Side-chain replacements in a nanobody against a metal ABC transporter ATPase

The target is a metal ABC transporter ATPase from Bacillaceae, or possibly one domain of it. The site in question runs from a helix through a loop and into a beta strand.

Target sequence: MLHKVKELQLANRMKKVLKRHGIEIAHQIPGRIRLKSPVWRNNPQMVNPLIQQFKNETRIFSIEYTAETGSLLINYDHSPVDHVMQLEAWVEKIESVSFEGEKR

The binder is a 123-residue nanobody (VHH), numbered sequentially rather than by an antibody scheme, and it starts as: EVQLLESGGGEVQPGGSLRLSCAASGFTFSDYPMSWYRQAPGKQREWVSTIFQSGSIEYAESVKGRFTISRDNAKNTLYLQMSSLRAEDTAVYYCATLQFIIEPTFQYLIQYWGQGTLVTVKP

This is the structural model for those sequences.
Amino acid sequence: MLHKVKELQLANRMKKVLKRHGIEIAHQIPGRIRLKSPVWRNNPQMVNPLIQQFKNETRIFSIEYTAETGSLLINYDHSPVDHVMQLEAWVEKIESVSFEGEKR
Amino acid sequence: EVQLLESGGGEVQPGGSLRLSCAASGFTFSDYPMSWYRQAPGKQREWVSTIFQSGSIEYAESVKGRFTISRDNAKNTLYLQMSSLRAEDTAVYYCATLQFIIEPTFQYLIQYWGQGTLVTVKP
């Protein structure tokens, strides 16, 4: 019971952070999430460094960028009890690489 | 072509030990992280341990103190020394490596897997 409530609260926080930066969750099930943003469309110069930040995140099974739709499809290991915290950390990394440097 | 071939599985009694090996080819072994995963009957595949290019090591909490991961970059081989085995360790064990792939129009990450080796700890 408490694990499900905590997971829902973390998922809602993650959705708010992504929406604040114009990132849409286009599809989500356990172990698979698709993110979209207009700024990613046909923009591998922005997206490729972002994907490279995950090269040592060994609990990711794949990340695929589709340039035409500006979409990132992430398949990941959702079996550990800490997988929701791991998703939050990945969302924070996406945010920090994509946006925090723009205004400075 | 990335290829991973596990070996060393078998039957053991509770408290026993096994050493798994994973022969790797088709990529520059020393440049990539290497991981062990396992899948028990009827359960999802779960992470066990990772050894990074730097030599840094991480373990799942359930195996800390009982399993030791290591790599031999000269032999392109990953190892898992398992000790104090329990019935809950019964699973197919998979070698894995996360690869960063560069294509002309896009880049992506993908995990490669071996075929697995079965470890059975008798009840």

Every effect below comes from comparing predicted complexes, so both structures and outcomes are computed, not measured. Each step makes one replacement in the best design so far, called the reference, and the replacement is kept only if it improves on that design.

Step 1 is L109I, in the binder's CDR3. The starting design has no reliable placement on the target, so Leu109 has no assignable partners. The bottom line on L109I is poorer predicted binding. Isoleucine moves the side-chain branch closer to the backbone, but this variant's pose is also uncertain, so contacts cannot explain the loss.

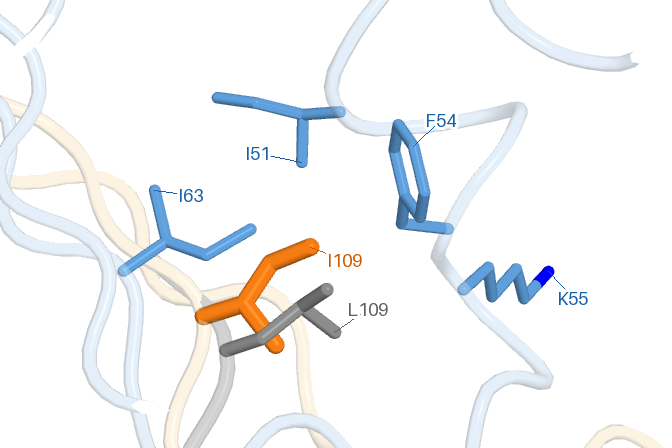
L109I, with the old side chain in gray, the new one in orange, and target residues Ile51, Phe54, Lys55 and Ile63 in blue. Throughout, dashed lines are the polar contacts of just the one model drawn; the description keeps to bonds found in a majority of the models.

Step 2, Q111S, shortens a polar CDR3 residue whose contacts are likewise undefined. The sequence containing Q111S is predicted to bind more loosely than the reference. No dependable pose emerges, so it is only a guess that glutamine's longer reach for hydrogen bonds matters.

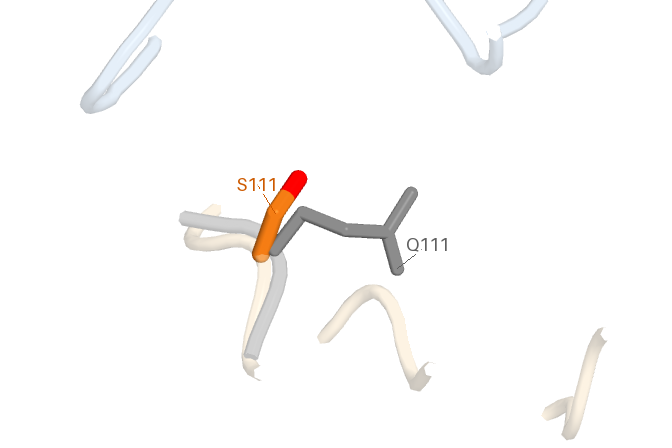
Q111S, with the old binder laid onto the new pose and no target residue near enough to draw.

Step 3, Q107I, exchanges another CDR3 glutamine, also without known partners, for a branched hydrocarbon. The computed verdict is a loss. Isoleucine gives up side-chain hydrogen bonding, but the complex remains too uncertain to show whether that is the cause.

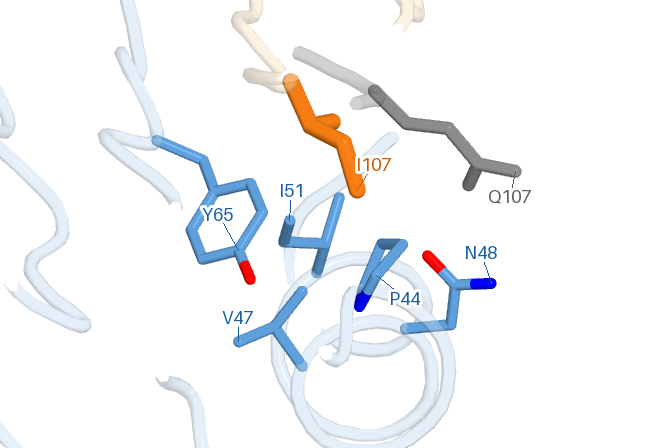
Q107I beside target residues Pro44, Val47, Asn48, Ile51 and Tyr65.

Step 4, F106I, removes an aromatic ring from CDR3, again with no trustworthy contacts to go on. Under this variant, interaction with the target is expected to be about the same. The pose stays unresolved, and the ring seems to offer little over isoleucine in this background. Phe106 remains.

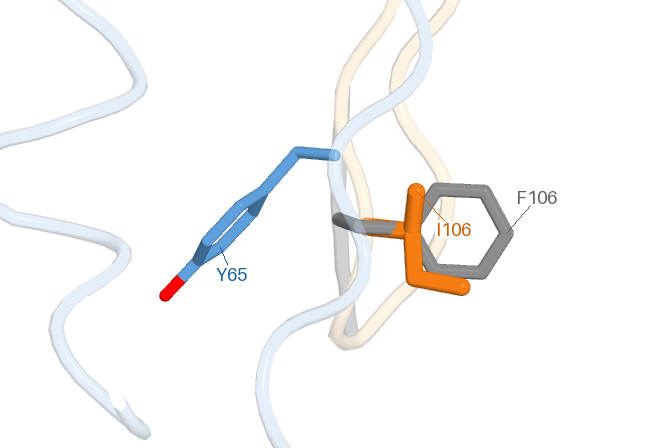
F106I beside target residue Tyr65.

Step 5, L109V, puts a smaller hydrophobic residue in place of the binder's Leu109, whose partners are still undefined. Against the target, the variant is predicted to perform worse than the reference. There is no reliable pose to interpret, although valine shares its beta branching with the isoleucine of step 1.

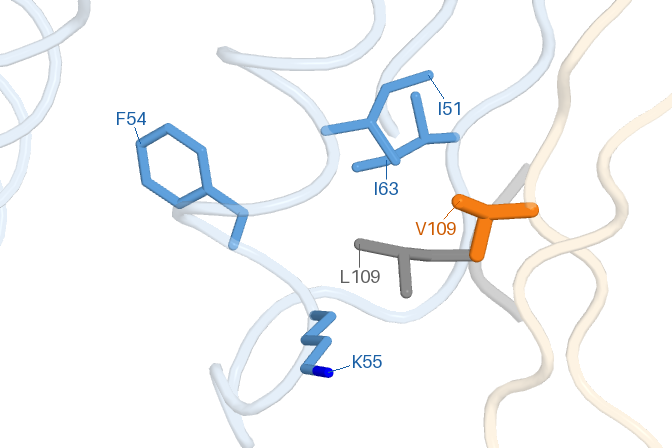
L109V with target residues Ile51, Phe54, Lys55 and Ile63.

Step 6, L109M, gives the same position a flexible, unbranched side chain. Per the model, binding moves downward, again without a settled pose. Beta branching therefore cannot account for all three losses, which instead suggest a preference for leucine's particular shape. The starting design is still the reference.

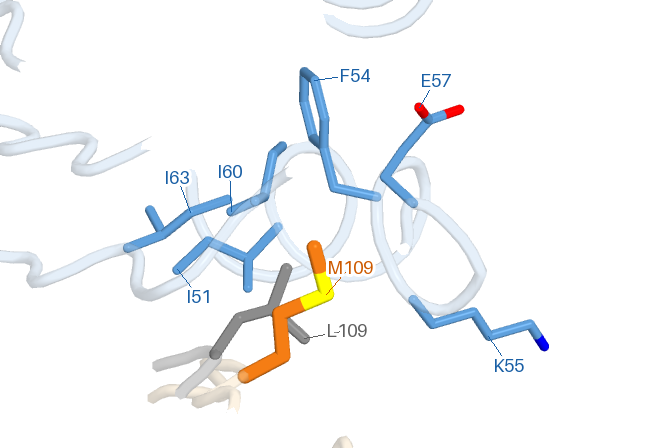
L109M with target residues Ile51, Phe54, Lys55, Glu57, Ile60 and Ile63.

Step 7, Y108N, trades a large CDR3 aromatic with no assignable contacts for a small amide. The bottom line on Y108N is greatly improved predicted binding, and this variant becomes the reference. The binder now has a credible pose, in which Asn108 rests against target Glu64 and hydrogen bonds to the backbone of target Tyr65. A short amide is well suited to pairing with exposed backbone groups on a strand, and it probably lets CDR3 approach more closely than tyrosine allows.

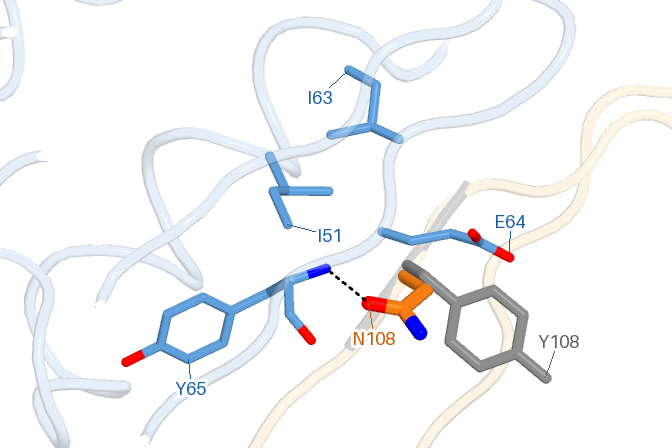
Y108N with target residues Ile51, Ile63, Glu64 and Tyr65.

Step 8 is Q53S in CDR2, where Gln53 hydrogen bonds to Asn56 in the target's loop. The sequence containing Q53S is modelled as binding more loosely. Ser53 makes no consistent contact with the target, most likely because it is too short to span the gap.

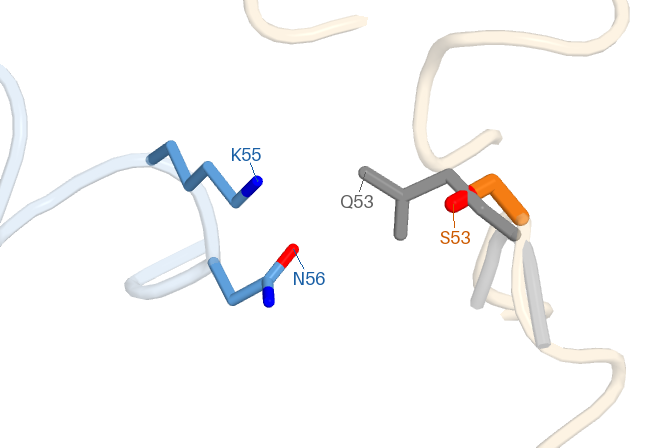
Q53S near target residues Lys55 and Asn56.

Step 9 is F52L, next door in CDR2, where the binder's Phe52 lies against the same target Asn56. The computed verdict is a large loss. Leu52 still touches Asn56, but two CDR3 contacts disappear: the hydrogen bond from Gln107 to the backbone of target Asn48, and the packing of Ile110 against target Glu64. The flat ring may help set the angle of the whole binder.

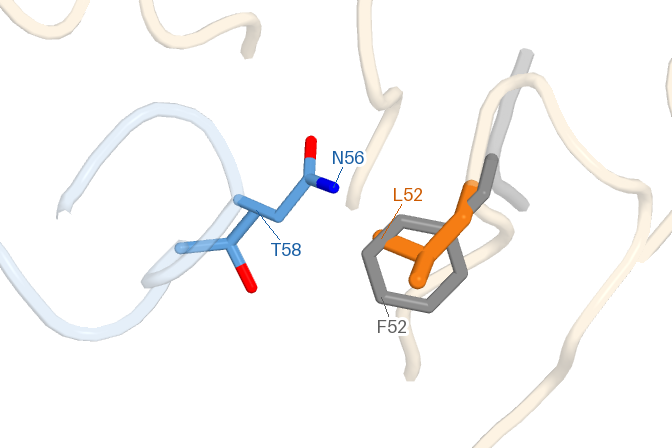
F52L near target residues Asn56 and Thr58.

Step 10 is F100H in CDR3, where Phe100 covers target Ile51, Gln52 and Lys55 around the end of the helix. Under this variant, interaction is predicted to be strongly disfavoured. His100 hydrogen bonds to target Gln52 but gives up the packing. The binder's Gln107 also loses its hydrogen bonds to target Asn48 and its packing against Gln52. The new polar bond apparently fails to make up for lost nonpolar contact and a disturbed loop.

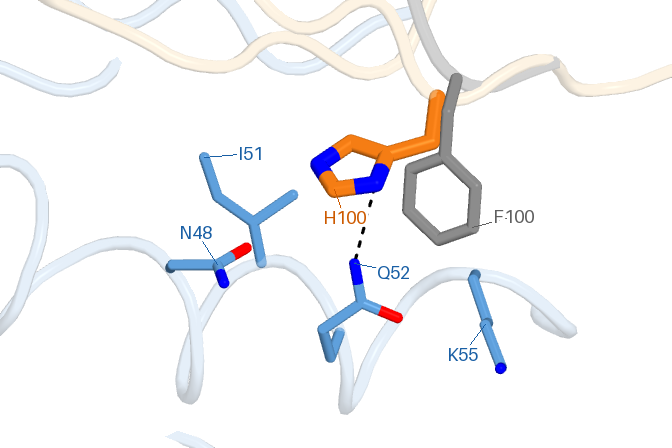
F100H with target residues Asn48, Ile51, Gln52 and Lys55.

Step 11, F52W, enlarges the CDR2 ring that sits against target Asn56. The variant performs far worse than the reference in the prediction. The binder can no longer be placed reliably, so there are no new contacts to read. The indole may simply be too bulky.

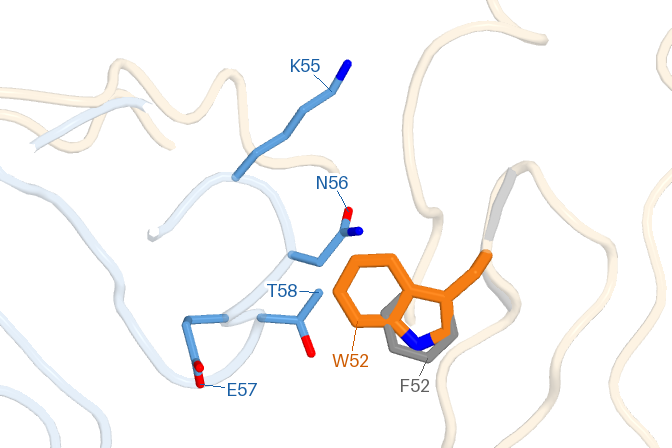
F52W laid onto the earlier design's pose, with target residues Lys55, Asn56, Glu57 and Thr58.

Step 12, F52H, puts a smaller, polar ring at that same contact with target Asn56. Per the model, binding moves sharply downward. His52 only grazes target Asn56 and Thr58, and the binder's Gln107 loses its bond to the backbone of target Asn48. Taken with leucine and tryptophan, this suggests that the position needs phenylalanine's combination of size, flatness and hydrophobicity.

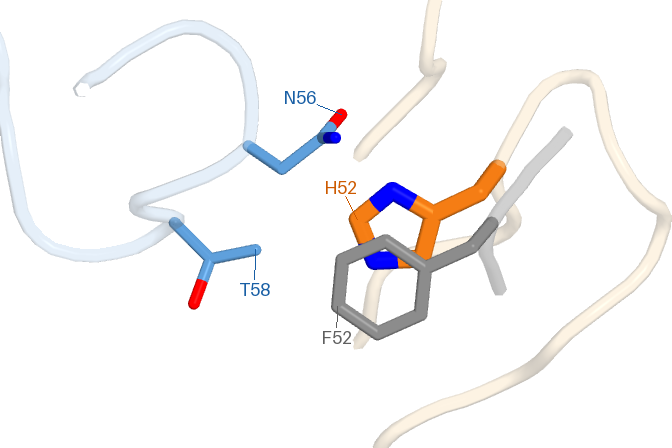
F52H near target residues Asn56 and Thr58.

Step 13 is T105N in CDR3, where the backbone of Thr105 hydrogen bonds to target Asn48. The bottom line is poorer predicted binding. Asn105 has no lasting target contact, and the binder's Gln107 loses its bonds to Asn48 too. At target Lys55, the binder's Leu98 and Leu109 gain contact while Phe100 loses it. Since a side-chain change removes a backbone bond, threonine probably acts by shaping the loop.

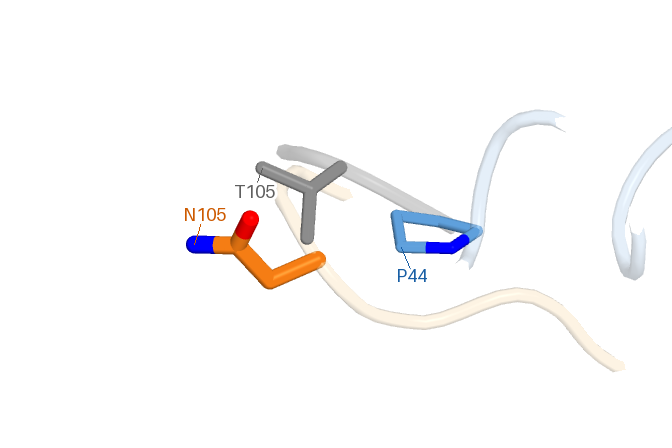
T105N near target residue Pro44.

Step 14, F100L, puts a smaller aliphatic side chain where the binder's Phe100 meets target Ile51, Gln52 and Lys55. The sequence containing F100L is predicted to bind more tightly, and it becomes the reference, with Y108N retained. Leu100 packs against target Gln52 alone, while the binder's Leu98 and Leu109 settle onto Lys55. The bond from binder Gln107 to the backbone of target Asn48 is lost, so that bond appears dispensable. The new Lys55 contacts also arise with T105N and do not guarantee a gain. Plausibly leucine lets CDR3 repack while keeping the nonpolar character that histidine lacks.

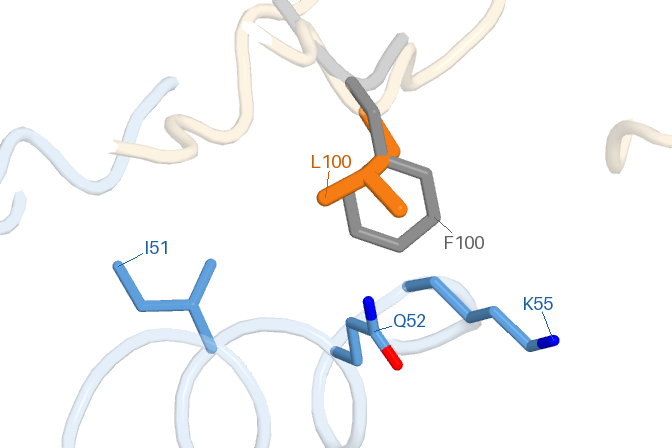
F100L with target residues Ile51, Gln52 and Lys55.

Step 15 is T105G, in a reference where the binder's Thr105 just brushes target Pro44 and Asn48. The computed verdict is a large loss. Gly105 holds no steady contact, but so little is given up directly that contacts hardly explain the size of the drop. As with asparagine, the loop may miss the conformational restraint of beta-branched threonine.

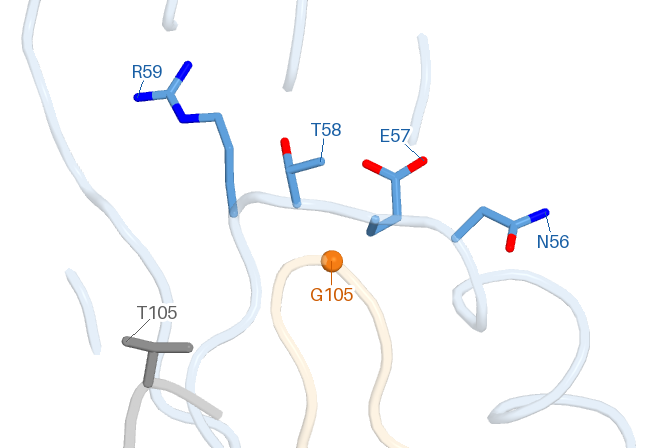
T105G, with the old binder laid onto the new pose and target residues Asn56, Glu57, Thr58 and Arg59 drawn.

Step 16, F106G, removes the CDR3 side chain that leans on target Tyr65. Under this variant, interaction is predicted to be favoured, and the replacement is kept. Gly106 makes only glancing contact with target Pro44, Asn48 and Tyr65, so added packing does not explain the gain. Glycine may ease a turn or relieve crowding. That would fit the neutral result for the still bulky isoleucine, although that comparison comes from the starting background.

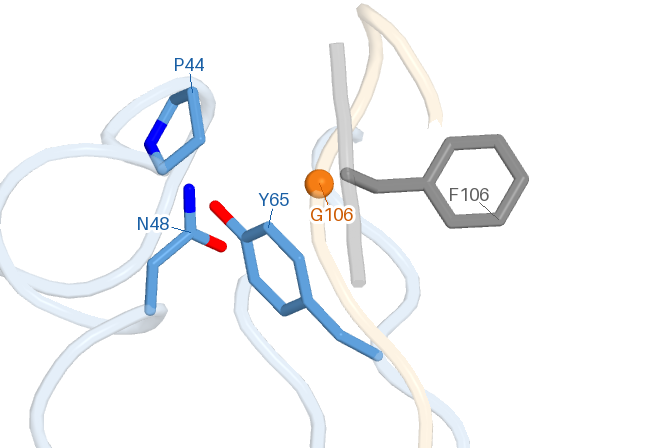
F106G with target residues Pro44, Asn48 and Tyr65.

The best design overall carries Y108N, F100L and F106G. It has a confidently modelled interface and is predicted to bind far better than the start.

Its sequence is: EVQLLESGGGEVQPGGSLRLSCAASGFTFSDYPMSWYRQAPGKQREWVSTIFQSGSIEYAESVKGRFTISRDNAKNTLYLQMSSLRAEDTAVYYCATLQLIIEPTGQNLIQYWGQGTLVTVKP

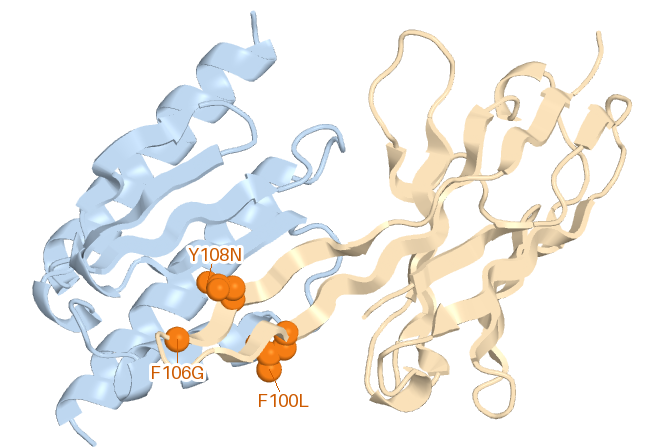
The whole final complex, with the target in pale blue, the binder in pale orange and the side chains that differ from the start as orange spheres.

What the predictions favour against this target is a CDR3 laid along the target's strand. The binder's Leu109 and Gln111 pair backbone to backbone with target Ile63 and Phe61, respectively. Leu109 also nestles among target Ile51, Phe54, Lys55 and Ile63, while the Gln111 side chain reaches the backbone of target Thr58 and Ile60. The binder's short Asn108 bonds to the backbone of target Tyr65 and, with Ile110, packs against target Glu64. On the helix, binder Gln107 hydrogen bonds to target Asn48 and Gln52. In hindsight, these contacts may explain the early losses at binder positions 107, 109 and 111.

The target's loop is held by the binder's Phe52 and Gln53 at Asn56, and by its Pro33 and Thr50 at Thr58. Framework aromatics join in, with Trp47 against target Arg59 and both Tyr37 and Trp113 against target Phe61, although no step tests these three, Pro33, Thr50 or Ile110.

In the binder, then, the predictions favour phenylalanine at 52, long amides at 53, 107 and 111, a short amide at 108, leucine at 100 and 109, and threonine at 105 followed by glycine. They disfavour resizing the ring at 52, shortening 53 or 111 to serine, histidine at 100, isoleucine at 107, a bulky tyrosine at 108, and even conservative replacements at 109. Glycine has to be judged position by position, since it improves predicted binding at 106 and costs heavily at 105.